How does a small protein grip a surface where oily and aromatic side chains sit right beside charged ones? The site on this target, a protein-tyrosine-phosphatase, is built largely from loops, and a binder must cover its nonpolar parts without stranding charges or backbone groups away from water. The binder here is a 90-residue minibinder. All the structures described, like all the gains, losses and neutral effects, are computational estimates rather than measurements.

Target sequence: MVKVLFVCMGNICRSPMAEGTFRAAVEKADLLGQIGIDSAGTIGYHSGSPPDPRAQDTARKNGVNISSQRSRQVRDTDFKEFDYILAMDHDNLADLMDRCPTSEQHKISLFMSHAPDHPYEIMPDPYYGERNQFDLCFEAAAEASDGLLAAIKNKHFG

Starting binder sequence: NKEEEEMLKTVRELKEAIENDPRLSKIKNVEVSLDIDEGVDVVKVSFDYKGETVEFYIAYGLVEFEFVKEMIKYLMRMVDRRQALEKLLN

Here is the predicted structure of the unmutated complex.
Amino acid sequence: MVKVLFVCMGNICRSPMAEGTFRAAVEKADLLGQIGIDSAGTIGYHSGSPPDPRAQDTARKNGVNISSQRSRQVRDTDFKEFDYILAMDHDNLADLMDRCPTSEQHKISLFMSHAPDHPYEIMPDPYYGERNQFDLCFEAAAEASDGLLAAIKNKHFG
Amino acid sequence: NKEEEEMLKTVRELKEAIENDPRLSKIKNVEVSLDIDEGVDVVKVSFDYKGETVEFYIAYGLVEFEFVKEMIKYLMRMVDRRQALEKLLN
Repeated sequence: MVKVLFVCMGNICRSPMAEGTFRAAVEKADLLGQIGIDSAGTIGYHSGSPPDPRAQDTARKNGVNISSQRSRQVRDTDFKEFDYILAMDHDNLADLMDRCPTSEQHKISLFMSHAPDHPYEIMPDPYYGERNQFDLCFEAAAEASDGLLAAIKNKHFG
Repeated sequence: NKEEEEMLKTVRELKEAIENDPRLSKIKNVEVSLDIDEGVDVVKVSFDYKGETVEFYIAYGLVEFEFVKEMIKYLMRMVDRRQALEKLLN
């Protein structure tokens, strides 16, 4: 089982959308039995909360249901358990690197690195800026999810 | 009504919590208000930092005071990094 973890700060917006879009891509490829998927936050103030209603609405408009997800904080055991740990931005990446044992740090990368042709280097936080940011984040997550799945398939399922 | 009064109380208390936090003493002109985003009650937080006005929105049901302060600190770091890069490139 290849295990993938998506990480943002609160695990209520960006990483739930990333988890949802990636799960949809894995399901379309008929790989749900072979790829485990989860998300978490670098801080735990929202532990147990569902995703932001706006993130849920955005995903639903695109045929993806994230309403059953519940936020949690990253655990030290995640670094050994997961094979891929995807940070949404540079702050998330730095926080993960600070906590991650040196032997497991190779598992951590930027989610958007899997969409190299996309203008976004990082997944911007949709909480600030224009109201359409949730749509832009979803579209970027879908592209990065396709790239990530292709990389996983190439490396692990050959 | 009662629900609106609770939200307005939360807005006022959040503004005070931000203004009184010594870790956030470098921001100015803190404004906290209610809004509606496609049928979702949201709280808008606005502040000035290093000559920039920064705003964000959080669904009312997800307002947690320490999380909001962490969002503000995160946004301050984003401004710091962008301005440092601009200075380096000039």

Mutations are always in the binder. Each candidate is made from, and compared with, the best design so far, called the parent.

## Y74S

Binder Y74, on helix 2, only grazes target M9, D89, D91 and D125. Does Y74S help, hurt or make no difference?

It is predicted to hurt badly, and the starting design remains the parent. No reliable bound arrangement emerges. The ring may fill useful space in this parent, but its light contacts do not explain so large a loss.

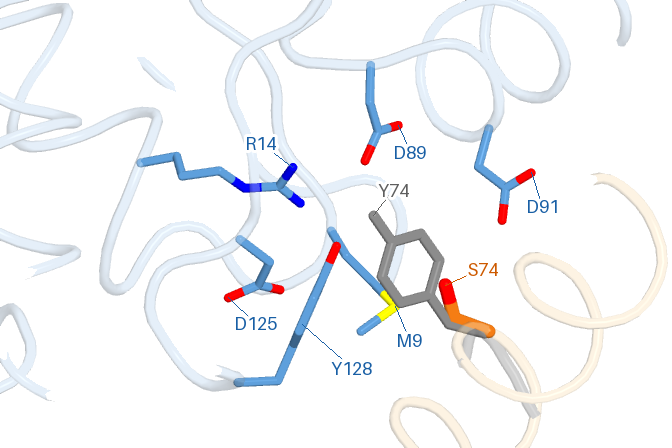
Y74S is overlaid on the parent's pose near target M9, D89, D91 and D125, with the old side chain gray, the new one orange and target residues blue. The close-ups each come from a single predicted structure, whose polar contacts are dashed; the text counts only contacts that most of the models share.

## Y74N

What is the binding verdict on Y74N, which puts an amide in place of that same lightly touching ring?

Unfavorable: predicted binding is much weaker, and the complex is uncertain. Asparagine is longer than serine and can also form hydrogen bonds, so polarity alone seems unable to replace tyrosine in this parent.

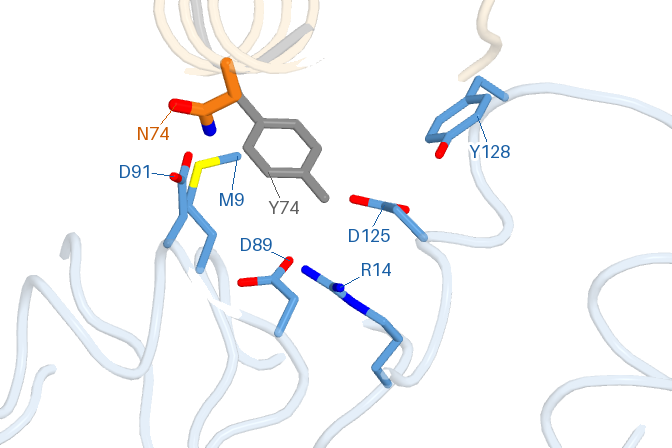
Y74N is overlaid on the parent's pose near target M9, D89, D91 and D125.

## F67I

Binder F67, on helix 2, nestles among target M9, I12, I43, Y45, H46 and Y127. What does F67I mean for target engagement?

Probably far weaker engagement, with no dependable placement in the prediction. Isoleucine is still hydrophobic, but its short, branched shape presumably cannot span this pocket as a flat ring does.

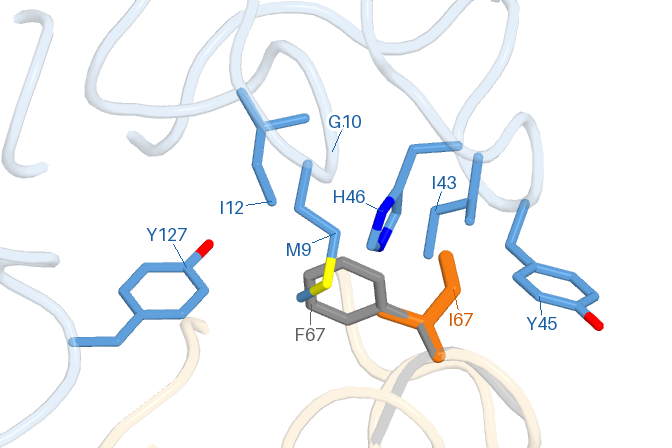
F67I is superimposed on the parent's pose among target M9, I12, I43, Y45, H46 and Y127.

## A59N

The methyl group of binder A59, on strand 3, rests against target P53. Is A59N a gain-of-affinity mutation?

No, it sharply reduces predicted affinity and leaves the binding mode unresolved. A larger side chain may prevent the strand from approaching the proline closely.

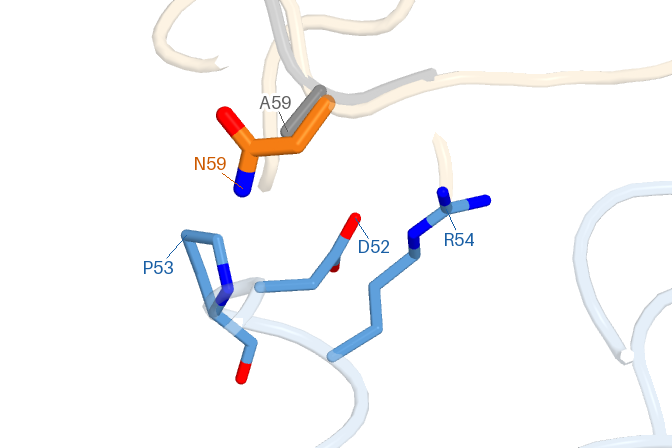
A59N is overlaid on the parent's pose beside target D52, P53 and R54.

## I58W

Binder I58, also on strand 3, leans on target Y127. Is I58W helpful, harmful or neutral?

Very harmful, by the computed estimate, and the candidate has no trustworthy fit. Although tryptophan can stack with tyrosine, its bulk may disturb the neighboring backbone hydrogen bond between binder Y57 and target Y127.

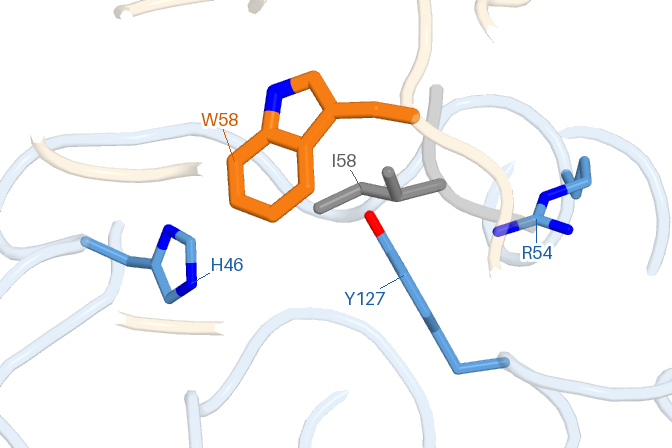
I58W appears with target H46, R54 and Y127.

## D37Q, F56W and R77Y

Binder D37, on strand 1, forms salt bridges with target R54 and R131. Binder F56, on strand 3, lies against target Y128, and binder R77, on helix 2, pairs with target D91. What is the verdict on D37Q, F56W and R77Y together?

Unfavorable: modelled binding is far weaker, with no clear complex. Removing complementary charges and enlarging a ring could each be costly, but their shares cannot be separated.

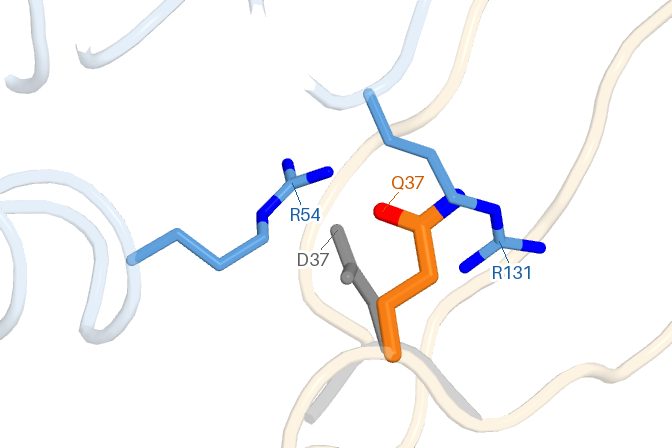
D37Q is superimposed on the parent's pose beside target R54 and R131.

## F67L

How does F67L, which replaces the ring in the pocket around target M9, I12 and Y45, affect engagement?

Engagement is expected to fall steeply, and the binder cannot be placed with confidence. Leucine branches differently from isoleucine yet also does poorly, suggesting that the pocket needs the size or flatness of phenylalanine.

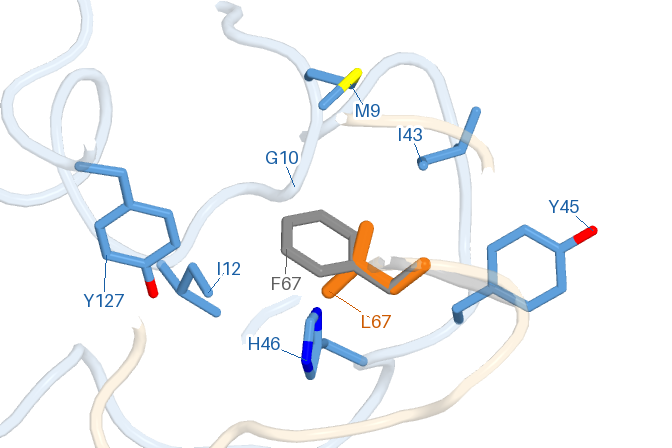
F67L is overlaid on the parent's pose among target M9, I12, I43, Y45, H46 and Y127.

## A59M

Does A59M gain affinity by extending the methyl group that meets target P53 into a flexible, nonpolar chain?

No, computed affinity drops heavily, and the docking is uncertain. Since both polar asparagine and oily methionine are disfavored, lack of room is the likelier problem.

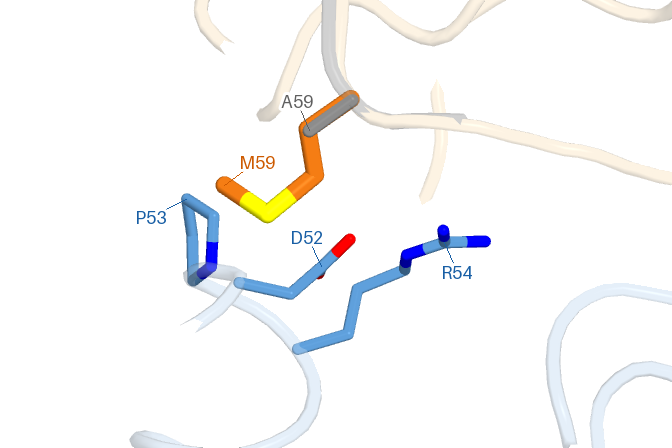
A59M is laid onto the parent's pose beside target D52, P53 and R54.

## L62E

Binder L62, in a loop, sits against target I12, H46 and D52, and its backbone hydrogen-bonds to that histidine. Does L62E help, hurt or change nothing?

It hurts greatly in the prediction, which offers no credible bound structure. Glutamate would bring a charge into a space suited to leucine, and target D52 may repel it.

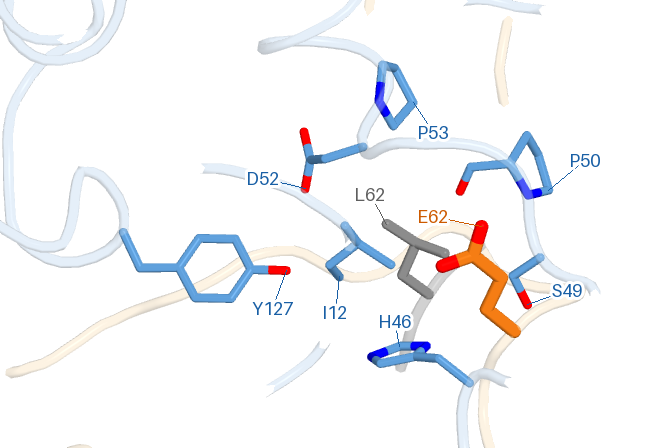
L62E appears with target I12, H46, D52 and their neighbors.

## V40K

Binder V40, on strand 2, is tucked against target P53 and R54. What is the binding verdict on V40K?

Unfavorable: much weaker binding is predicted, without a well-defined complex. A long, positive lysine probably fits poorly in a compact space beside an arginine.

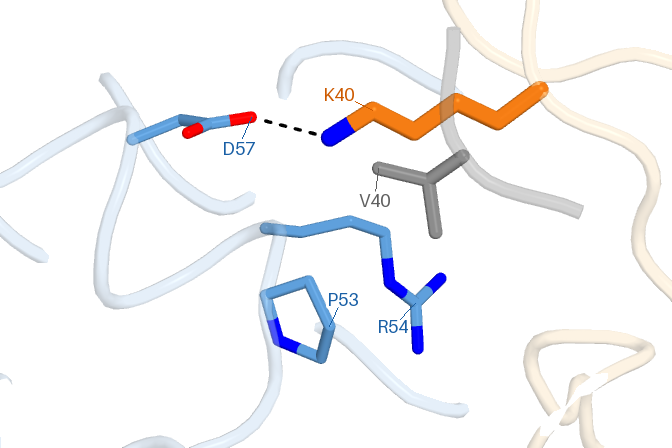
V40K appears beside target P53, R54 and D57.

## F56M

The ring of binder F56 contacts target Y128. What is the consequence of F56M for engagement?

Engagement is predicted to strengthen, and this candidate becomes the parent. Binder M56 gives up the contact with target Y128 and merely brushes target Y127, so direct contacts do not explain the gain. A flexible side chain may let strand 3 settle more comfortably against the target loop.

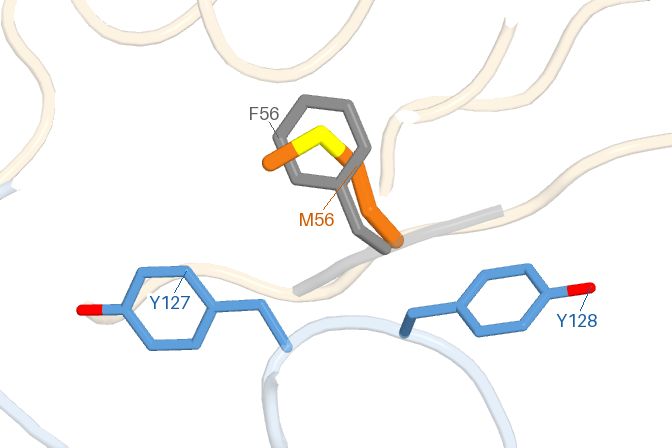
F56M is shown with target Y127 and Y128.

## E64I

Binder E64, in the loop before helix 2, touches target Y45. Is E64I a gain-of-affinity mutation?

Yes, predicted affinity improves, and E64I joins F56M in the parent. Binder I64 keeps the contact with target Y45 and also reaches target H46. A branched hydrocarbon probably covers these rings better than a carboxylate, which is costly to remove from water.

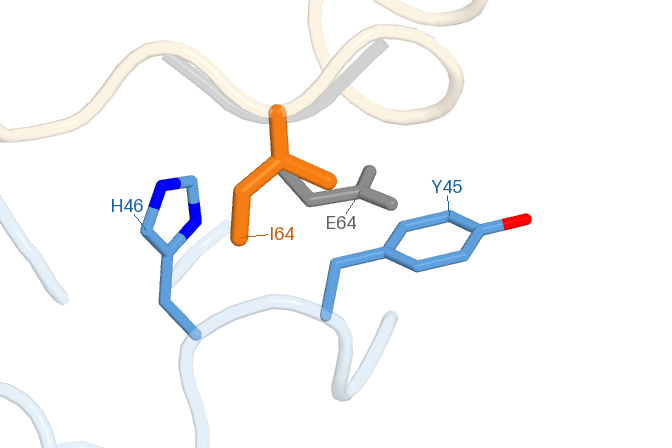
E64I is shown with target Y45 and H46.

## L85E

Binder L85, on helix 2, has no lasting contact with the target. Is L85E helpful, harmful or neutral?

It is predicted to be about neutral and is not carried forward. The glutamate also makes no steady contact, so its charge likely matters little to the interface.

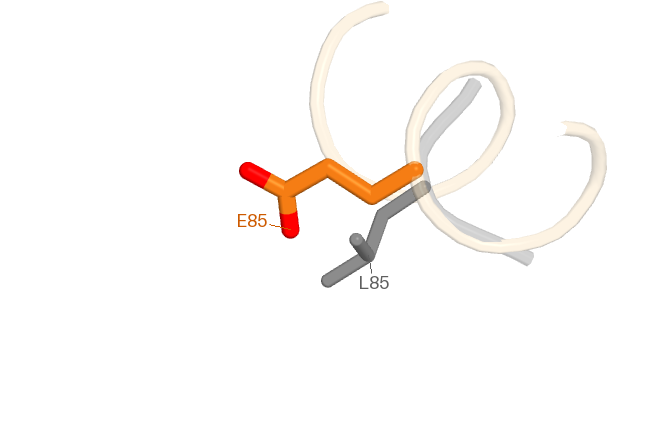
L85E is shown with no target residue near enough to draw.

## A59E

What is the verdict on A59E, which puts an acid in place of the small side chain near target P53?

Unfavorable: computed binding is far weaker, and no convincing arrangement emerges. This again suggests crowding, perhaps compounded by repulsion from target D52.

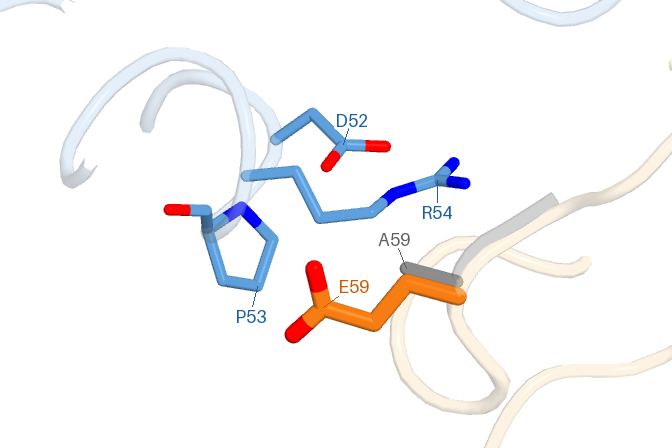
A59E is overlaid on the parent's pose beside target D52, P53 and R54.

## E38P, E70R and Y74E

In this parent, binder loop residue E38 skims target K61, and binder E70, on helix 2, rests on target I43. Binder Y74 now presses against target M9, D91 and D125 and hydrogen-bonds to target D89. What do E38P, E70R and Y74E together do to engagement?

They are expected to weaken it greatly, and the complex is unresolved. Glutamate among the target's aspartates is a plausible cause, but proline could distort the loop and arginine could upset the packing. The candidate isolates none of these effects.

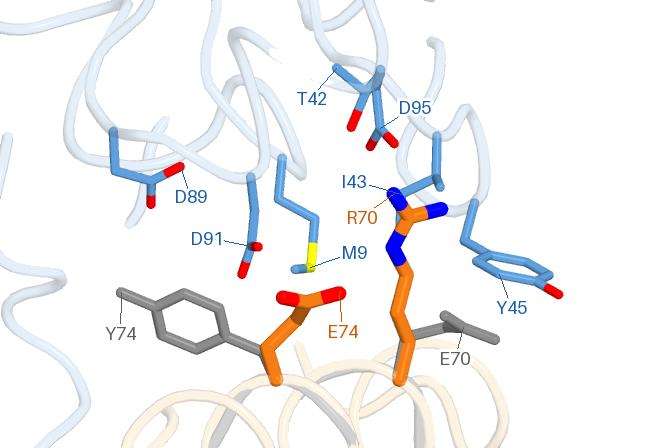
Y74E and E70R are overlaid on the parent's pose near target M9, I43, Y45, D89 and D91.

## E55T, E66A and Y74S

Binder E55, on strand 3, lightly touches target Y127, Y128 and G129, while binder E66, on helix 2, lies against target Y45. Binder Y74 still meets target M9 and the aspartates. Do E55T, E66A and Y74S together gain affinity?

Yes, modelled affinity improves, and all three enter the parent. Binder T55 forms a backbone-to-backbone hydrogen bond with target G129, binder A66 stays against target Y45, and binder S74 hydrogen-bonds to target D91. Target Y127 gains packing from binder M56 and loses it from binder F67.

Threonine favors strands and alanine favors helices, so both may steady the binding shape. Y74S alone is very costly in the starting design, which suggests that its effect depends on the surrounding sequence. No single mutation can take the credit.

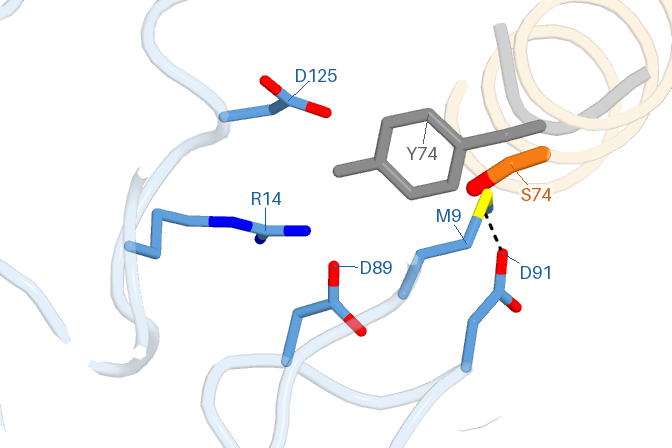
Y74S appears with target M9, R14, D89, D91 and D125.

## Y57E

Binder Y57, on strand 3, uses its backbone to hydrogen-bond with target R54 and with the backbone of target Y127. Does Y57E help, hurt or make no difference?

It is predicted to hurt severely, leaving no reliable fit. Glutamate has the same backbone groups, so those bonds alone do not explain the loss. The tyrosine side chain may help hold the strand in position.

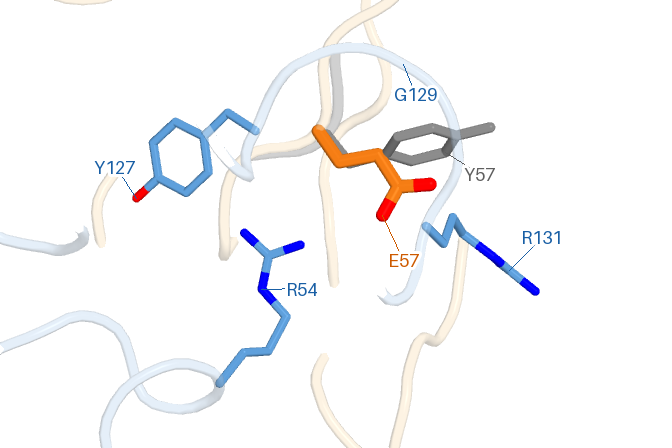
Y57E is laid onto the parent's pose near target R54, Y127, G129 and R131.

## R81Y

Binder R81, on helix 2, pairs with target D91 in the starting design but rests against target H90 in this parent. What is the binding verdict on R81Y?

Unfavorable: predicted binding is much weaker, and the placement is uncertain. A rigid, neutral ring may lack both the reach of arginine and its attraction to the nearby acidic patch.

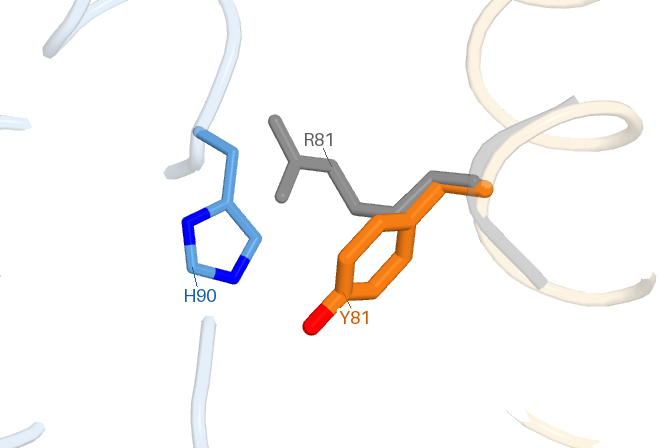
R81Y is superimposed on the parent's pose beside target H90.

## Which design ranks highest?

The best design carries E55T, F56M, E64I, E66A and Y74S. It ranks far above the start, and its interface is predicted with confidence.

Final binder sequence: NKEEEEMLKTVRELKEAIENDPRLSKIKNVEVSLDIDEGVDVVKVSFDYKGETVTMYIAYGLVIFAFVKEMIKSLMRMVDRRQALEKLLN

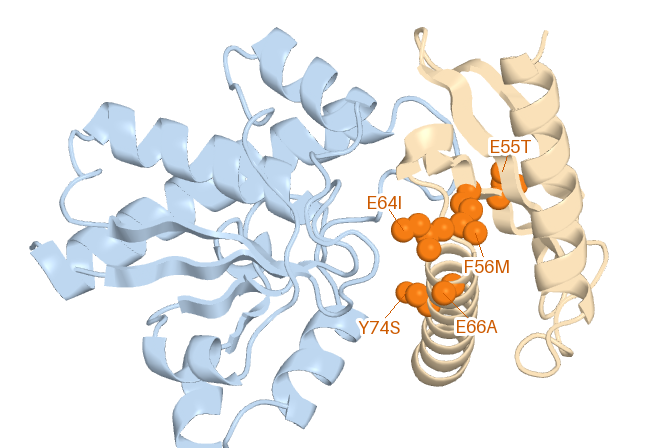
The whole final complex shows the target in pale blue and the binder in pale orange, with side chains that differ from the start as orange spheres.

## What does this target want from a binder?

The predictions favor nonpolar cover for the patch around target I12, Y45 and H46. That means phenylalanine at binder position 67, rather than leucine or isoleucine, and aliphatic side chains, rather than glutamate, at 62 and 64.

They also favor a strand that pairs with the backbone of target Y127 and G129, through binder Y57 and T55. Along that strand, methionine is preferred to phenylalanine at 56, tyrosine to glutamate at 57, and isoleucine to tryptophan at 58. Near target P53, binder side chains do best when compact, with valine at 40 and alanine at 59, although A59 is not a clear contact in the final model.

Around this core, the best design matches charges. Binder D35 and D37 pair with target R131 and R54 respectively, and binder R77 pairs with target D91, though none is tested alone. Arginine is favored over tyrosine at binder position 81, beside target H90, while serine at binder position 74 is supported only alongside the other retained mutations.

The predictions argue against adding bulk at binder positions 58 and 59, removing the rings at 57 and 67, and placing a charge beside a like charge on the target.